Reshaping a nanobody against an antibiotic biosynthesis monooxygenase

The target is an antibiotic biosynthesis monooxygenase from Eubacteriales: MKAITFGILESKDGSEEALIKLIHEHMDAVKQQPGLKEGYVARAKGSPNKFLVASVWENEEAQQAAMVKLSGEPGAARNFLEMMQVLKGQPDFGNYLVESISKTPSE

The starting nanobody, numbered sequentially along its chain, is: EVQLVESGGGLVQPGGSLRLSCAASGFTPKVSFMAWFRQAPGKEREFVAESDISGDTNYGASVVGRFTMSRDDSKNTVYLQMNSLRAEDTAVYYCAALTPNPNNGFYAYWGQGTLVTVSS

Backbone model:
């Protein structure tokens, strides 16, 4: 069963470039974790300081192992704490189990 | 409800020592990544010390050999022992935590800070 890590991150005014840099540094660590299928970083169309971050994992076990590994690495945890300093408030981050997948009809 | 409260700041002469405390409530520091940061007036925030969930510590280059971070799990408190203090150590010191959340993610928390002034 696939799993998704999803978050909405909103920077303080004037900190959007600092935030996106820190997000990319975090994703550099995430992309090295076993079982990652794909990751997304997207900017909100109407809010230049608001970003969507998502990671799709092949299963829950891979997602959990990645979260444990990343929280224990000195550089990654420090980077995450610094990211929180440029945010307006707590990030809305969570882990989700995929209930269903809808695809366009095959061509 | 999670709180981090720093204490132990004050005025000290160069070469002196202080011990900062960070009392945690609403979570267990033993299972959390814990860190100290500092910010001097007009400067960017600087990493000081960290302790991962295994208890391993790392220090910023400007404080290594002078500062020691430790934990007291019976009091849910982390400490920063600061020795051989210098004028450049003058700053507001912040405690920070990265704690597990109910959705297998993490929350980040910051204390309000404690002022350390090193003055001759």

Every structure and binding outcome here comes from computation rather than experiment.

The first design is p.Ala97Gly+p.Leu98Ile, in the nanobody's CDR3 loop. The starting sequence, our current lead, cannot be placed reliably on the target, so neither old residue has known partners. In predicted binding, the pair is neither a gain nor a loss. Ile98 lies against the target's Ser71, Ala77, Phe80 and Leu81, and Gly97 grazes Leu81. Trading leucine for its isomer may change too little to matter. The lead stays.

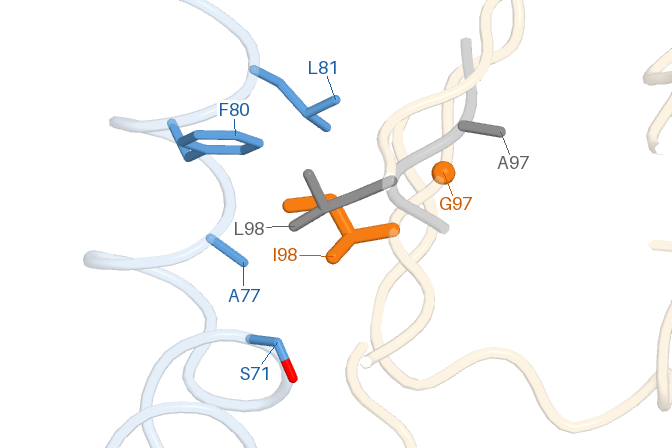
Close-up of p.Ala97Gly+p.Leu98Ile, with old side chains gray, new ones orange, and the target's Ser71, Ala77, Phe80 and Leu81 blue. These views use one predicted model apiece and draw its polar contacts as dashes; the text follows the consensus of the predictions, so the two can differ.

Next comes p.Asn104Asp+p.Tyr109Leu, at two more CDR3 positions without established contacts. One would expect this variant to bind about as tightly as the current lead, and it is set aside. Asp104 forms a backbone hydrogen bond with the target's Asn95, which needs no particular side chain, and Leu109 only brushes Leu81.

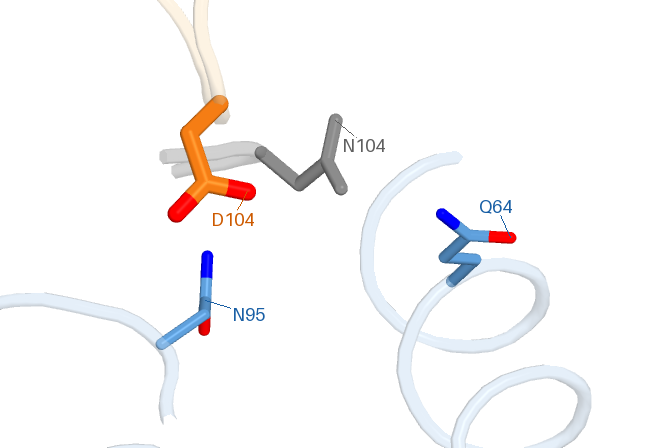
p.Asn104Asp beside the target's Gln64 and Asn95.

The design p.Pro100Ile+p.Ala108Gly also alters CDR3 residues with no known partners. When it is introduced, predicted binding improves, and it becomes the current lead. Ile100 rests on the target's Met67 and Ser71, while Gly108 makes a backbone hydrogen bond to Gln90. Added hydrophobic contact and a freer loop are both plausible causes, and the pair cannot separate them.

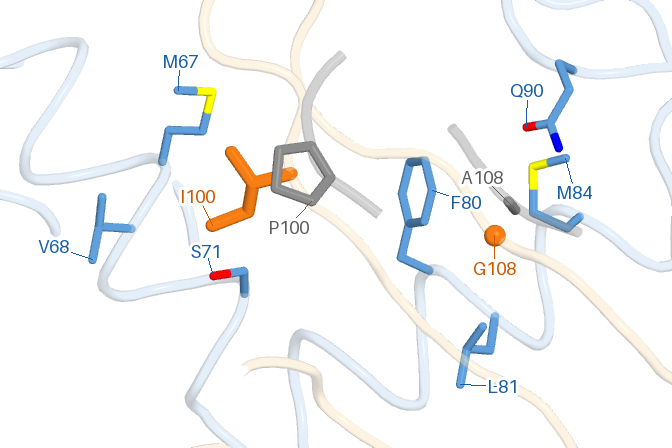
p.Pro100Ile+p.Ala108Gly with target residues including Met67, Ser71, Phe80 and Gln90.

With p.Phe106Trp, the change is to a CDR3 ring that sits among the target's Met67, Leu70, Ser71 and Phe80. The predicted effect is favorable, and the substitution is kept. Trp106 retains those partners, reaches His26 and Ala76, and hydrogen-bonds to the backbone of Met67. The larger ring probably fills this hydrophobic pocket better, and it brings an NH donor that phenylalanine lacks.

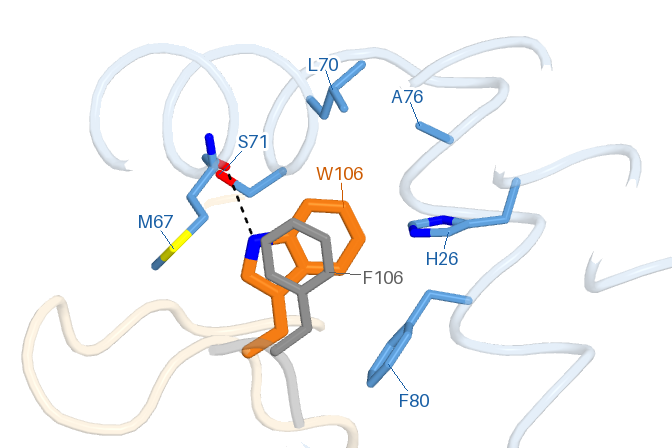
p.Phe106Trp among the target's His26, Met67, Leu70, Ser71, Ala76 and Phe80.

In p.Ser32Arg+p.Leu98Asn, the old CDR1 serine hydrogen-bonds to the backbone of the target's Ser71, and the old leucine touches Ser71, Ala77 and Phe80. This design is predicted to underperform the current lead by a wide margin, and is dropped. It has no dependable binding position, so new contacts cannot be read. Arginine may be too bulky for the serine's place, or asparagine too polar for the leucine's.

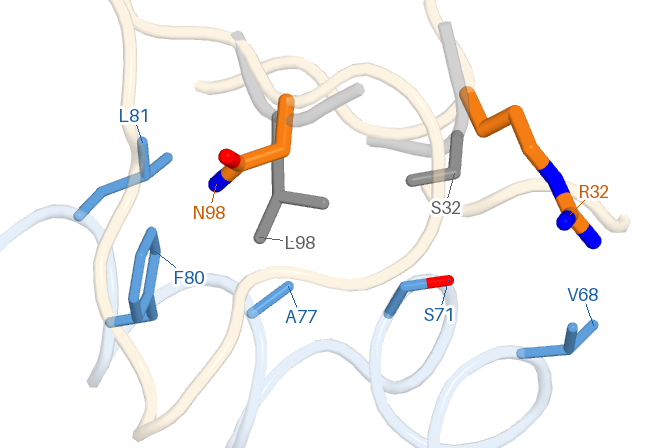
p.Ser32Arg+p.Leu98Asn laid onto the earlier design's pose, near the target's Ser71, Ala77 and Phe80.

The substitution p.Trp106Leu replaces the ring that spans the target's pocket from His26 to Phe80. In terms of predicted binding, it is a step backward, so tryptophan stays. Leu106 still meets Met67, Ser71 and Phe80, but loses His26, Leu70, Ala76 and the hydrogen bond. Being hydrophobic is apparently not enough here without the size and donor of tryptophan.

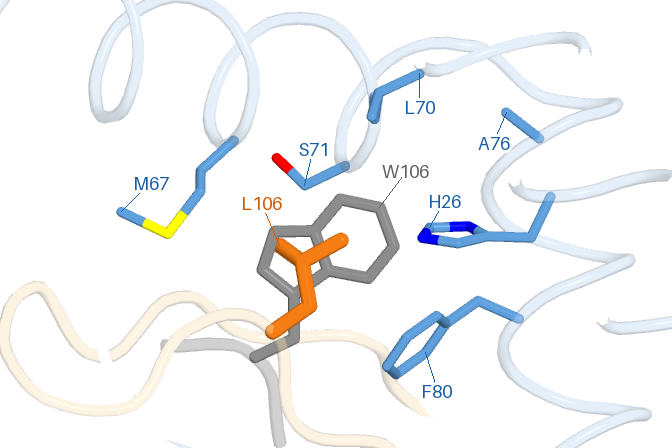
p.Trp106Leu among the target's His26, Met67, Leu70, Ser71, Ala76 and Phe80.

Next is p.Ile100Thr+p.Gly105Pro. In the current lead, Ile100 leans on the target's Met67 and Val68, and Gly105 skims Met67 and Asn95. One would expect this variant to bind far more weakly, and it is not kept. Thr100 just grazes Ser71, Pro105 has no consistent partner, and Trp106 loses Ala76. Lost hydrophobic contact at 100, a stiffened backbone at 105, or both could be responsible.

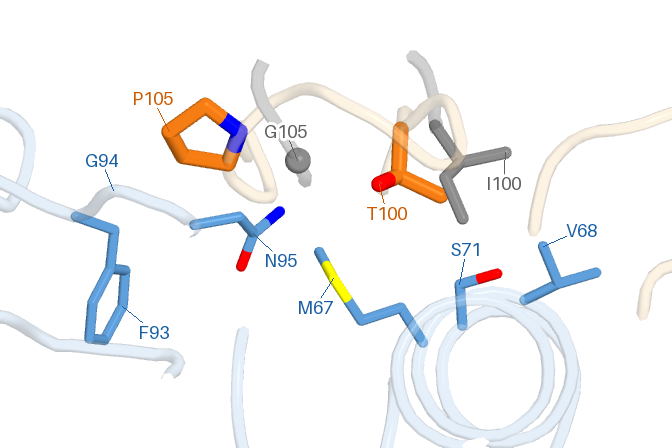
p.Ile100Thr+p.Gly105Pro with target residues including Met67, Val68, Ser71 and Asn95.

The design p.Asn58Phe+p.Leu98Val+p.Ile100Lys changes a CDR2 residue that brushes the target's Pro74, the leucine on Ser71, Ala77 and Phe80, and the isoleucine on Met67 and Val68. With these introduced, predicted binding declines sharply, and the lead is unchanged. No reliable complex emerges. A charged lysine against hydrophobic Met67 and Val68 is a reasonable suspect, though none of the three is tested alone.

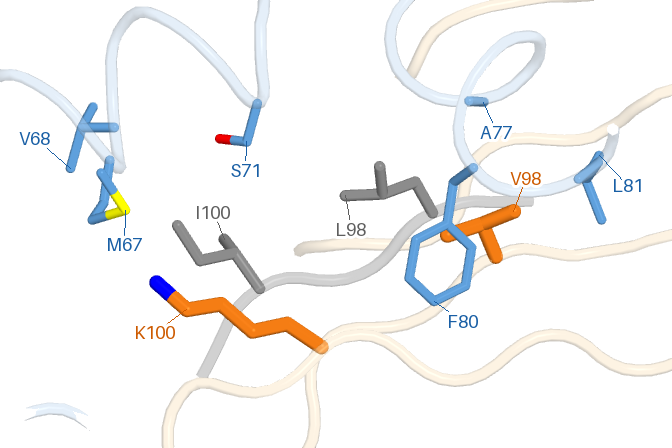
p.Leu98Val and p.Ile100Lys with target residues including Met67, Val68, Ala77 and Phe80.

In CDR1, p.Phe33Lys removes a ring that covers the target's Pro74, Ala77, Arg78 and Leu81. The predicted effect is neutral, so Phe33 remains. Lys33 touches Gly72 and Ala77 and hydrogen-bonds to the backbone of Glu73. The nanobody's Glu50 gives up a salt bridge with Arg78 but gains a hydrogen bond to the backbone of Gly75. These exchanges seem to cancel.

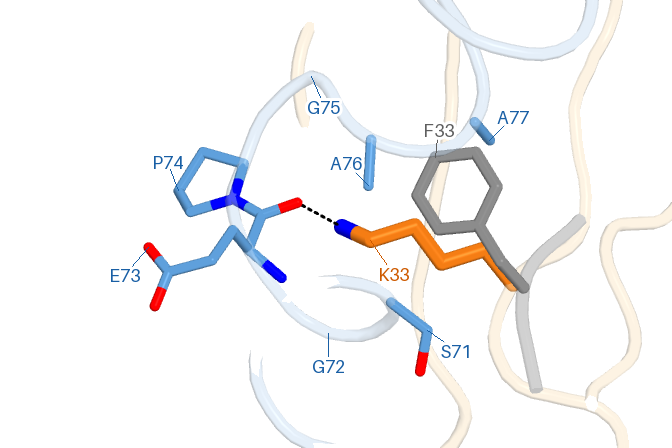
p.Phe33Lys beside the target's stretch from Ser71 to Ala77.

The substitution p.Phe33Glu replaces the same ring, over the same target residues, with the opposite charge. It is predicted to fall far short of the current lead and is discarded. The nanobody can no longer be positioned with confidence. Since lysine is tolerated, negative charge is the likely problem, perhaps because it faces backbone carbonyl oxygens and the target's Glu73.

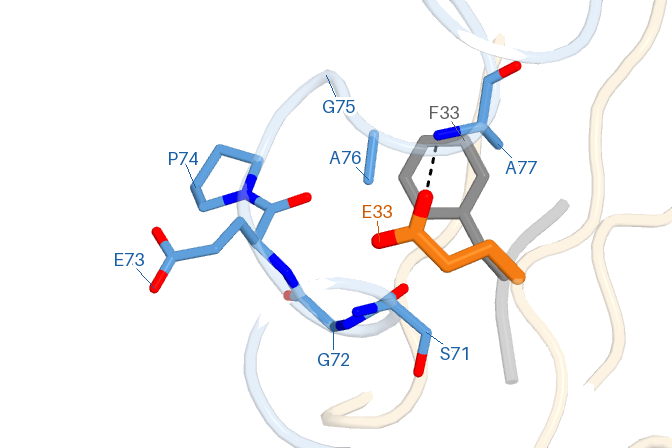
p.Phe33Glu beside the target's stretch from Ser71 to Ala77.

The pair p.Asp52Tyr+p.Trp106Lys alters a CDR2 aspartate in faint contact with the target's Gly72, along with the tryptophan in the Met67, Leu70 and Phe80 pocket. In predicted binding, it is a large step backward and is dropped. The model settles on no clear arrangement. Even leucine is costly at 106, so a charge there is probably worse, although Tyr52 may contribute.

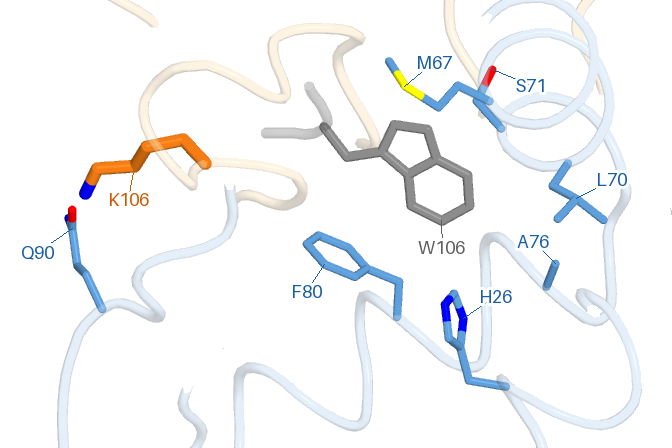
p.Trp106Lys laid onto the earlier design's pose, with target residues including Met67, Leu70 and Phe80.

With p.Gly105Leu, a side chain is added where glycine only skims the target's Met67 and Asn95. One would expect this variant to bind more tightly, and it becomes the current lead. Leu105 settles against Gly94 on a target strand, and the nanobody's Asn104 picks up Gln64. Because Gly94 has no side chain, it probably leaves a flat patch that leucine can cover.

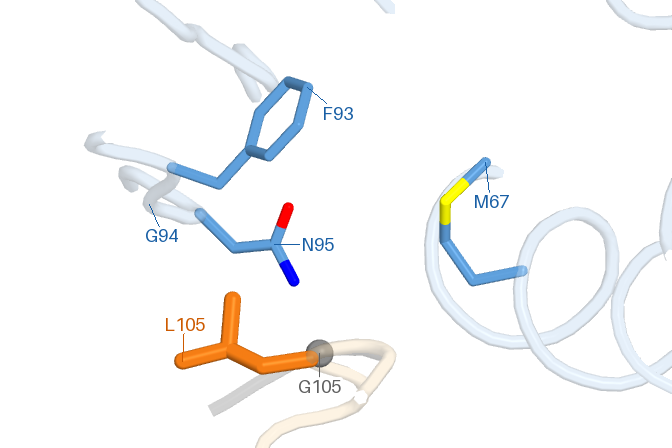
p.Gly105Leu with the target's Met67, Phe93, Gly94 and Asn95.

Next comes p.Leu98Val+p.Gly108Ala. Leu98 contacts the target's Ser71, Ala77 and Phe80, while Gly108 lies loosely by Phe80, Leu81 and Met84. When both are introduced, predicted binding improves, and both are carried forward. Val98 meets Ala77, Phe80 and Leu81, and the restored Ala108 sits against Phe80. Two compact hydrophobic groups may fit this helix more snugly. The result also suggests that Val98 was not the main trouble in the earlier triple substitution.

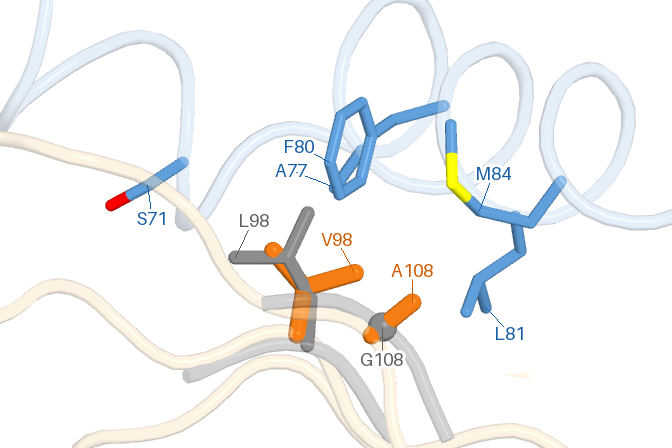
p.Leu98Val+p.Gly108Ala with the target's Ser71, Ala77, Phe80, Leu81 and Met84.

The design p.Phe33Thr+p.Asp52Asn+p.Tyr107Glu touches all three CDRs. Phe33 now spreads over the target's Gly72, Glu73, Pro74, Ala77, Arg78 and Leu81, whereas Asp52 brushes Gly72 and Pro74, and Tyr107 brushes Phe80. It is predicted to do better and takes over as the current lead. Thr33 touches Ala77 and hydrogen-bonds to the backbone of Ser71, Asn52 bonds to the backbone of Gly72, and Glu107 stays peripheral. The nanobody's Glu50 again trades its Arg78 salt bridge for the Gly75 backbone. Small, neutral donors may suit this exposed backbone, but no single substitution can claim the gain.

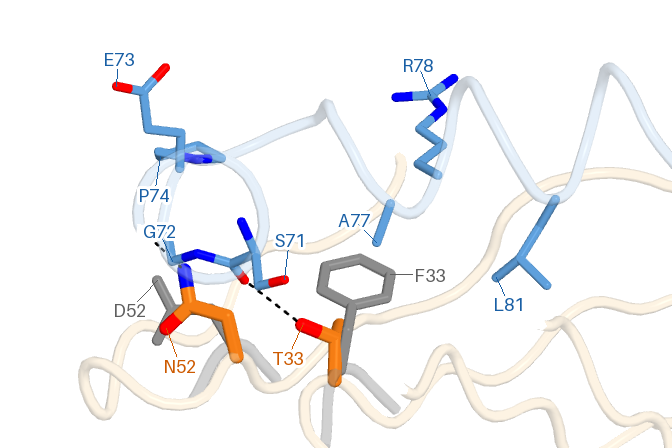
p.Phe33Thr and p.Asp52Asn with target residues including Ser71, Gly72, Pro74 and Ala77.

In p.Asn103Gln+p.Leu105Arg, the old asparagine has a backbone hydrogen bond with the target's Asn95, and the leucine now covers Phe93, Gly94 and Asn95. The pair is predicted to underperform the current lead and is not kept. Gln103 preserves the backbone bond. Arg105 hydrogen-bonds to the backbone of Phe93 but gives up the leucine's packing, and the nanobody's Asn104 loses a bond to Gln63. The lost packing is the likelier cause, though it is not isolated.

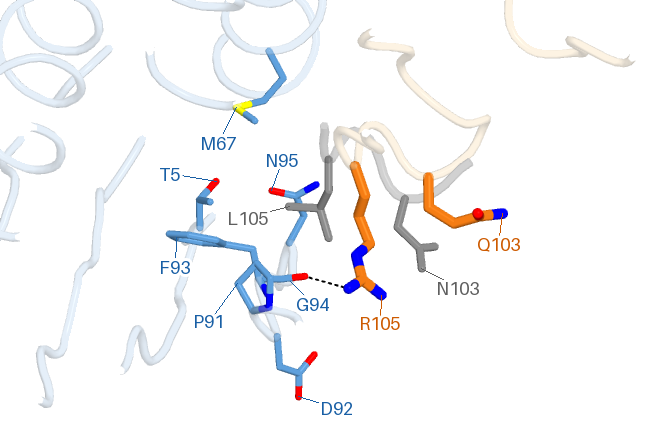
p.Asn103Gln+p.Leu105Arg with target residues including Phe93, Gly94 and Asn95.

The substitution p.Asp56Arg reverses the charge of a CDR2 residue that lightly touches the target's Gly72 and Pro74. In predicted binding, it is neither a gain nor a loss, and Asp56 stays. Arg56 only grazes Pro74, so this position probably faces mostly solvent.

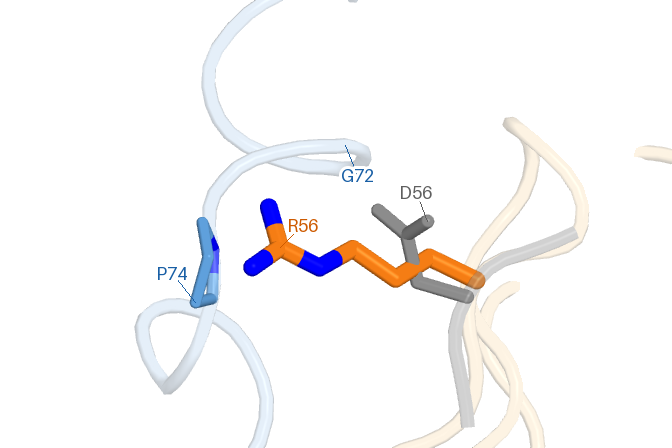
p.Asp56Arg near the target's Gly72 and Pro74.

Nearby, p.Asn58Ile replaces another CDR2 residue in glancing contact with the target's Pro74. One would expect this variant to bind about as tightly as the current lead, which is retained. Ile58 and the nanobody's Asp56 both close onto Pro74, but extra contact at this rim seems to be worth little.

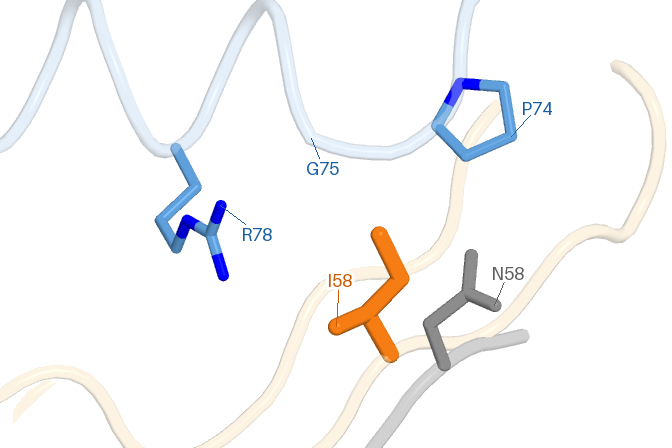
p.Asn58Ile near the target's Pro74, Gly75 and Arg78.

With p.Thr33Pro, the outgoing threonine hydrogen-bonds to the backbone of the target's Ser71 and touches Ala77. When proline is introduced, predicted binding holds steady, and Thr33 stays. Pro33 nestles against Ser71 and Ala77 without the hydrogen bond, suggesting that a close fit can stand in for it.

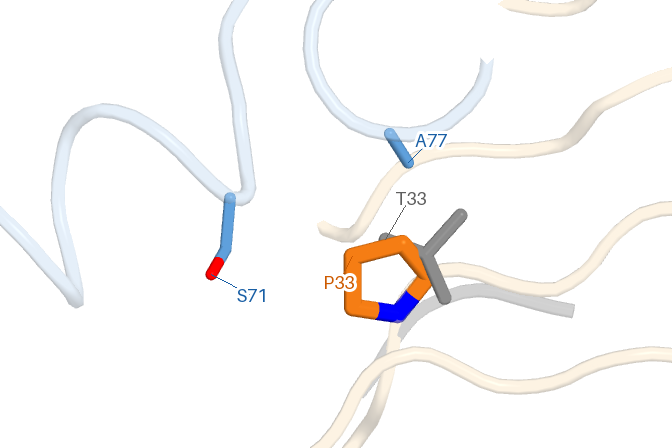
p.Thr33Pro with the target's Ser71 and Ala77.

The best design overall differs from the start by p.Phe33Thr+p.Asp52Asn+p.Leu98Val+p.Pro100Ile+p.Gly105Leu+p.Phe106Trp+p.Tyr107Glu. It is predicted to bind far better than the starting nanobody, with a confidently modelled interface.

Its sequence is: EVQLVESGGGLVQPGGSLRLSCAASGFTPKVSTMAWFRQAPGKEREFVAESNISGDTNYGASVVGRFTMSRDDSKNTVYLQMNSLRAEDTAVYYCAAVTINPNNLWEAYWGQGTLVTVSS

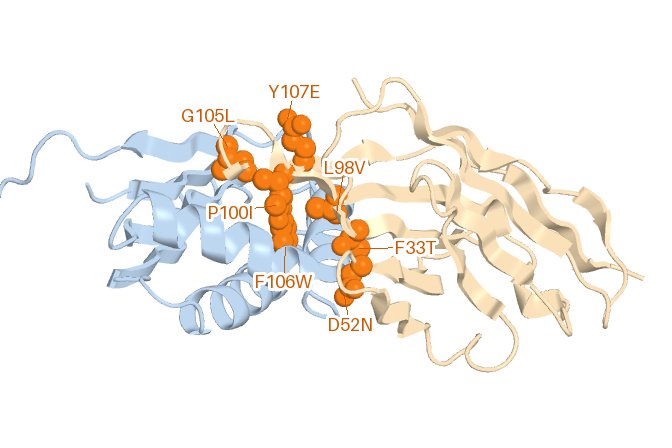
The whole final complex, with the target pale blue, the nanobody pale orange, and side chains that differ from the start as orange spheres.

For this target, the predictions favor a hydrophobic CDR3 laid across the helices that carry Met67 and Phe80. Nanobody position 106 does best with tryptophan, which fills the pocket and bonds to the Met67 backbone. Leucine at 105 covers the strand around Gly94, isoleucine at 100 covers Met67 and Val68, and valine at 98 and alanine at 108 fit against Phe80. The nanobody's framework residues Phe37, Arg45, Phe47 and Trp110 extend the interface over the target's Arg78, Leu81, Glu82 and Gln85, though none was varied.

Along the target's backbone from Ser71 to Gly75, the best design uses polar side chains: Thr33, Glu50, Asn52 and Ser54. Position 33 also accepts phenylalanine, lysine or proline, and the substitutions tried alone at 56 and 58 make little difference. The predictions argue against glutamate at 33 and a smaller side chain at 106. Less firmly, because these changes came in combinations, they also disfavor polar or charged residues at 98, 100, 105 and 106, proline at 105, and bulky replacements at 32 and 52.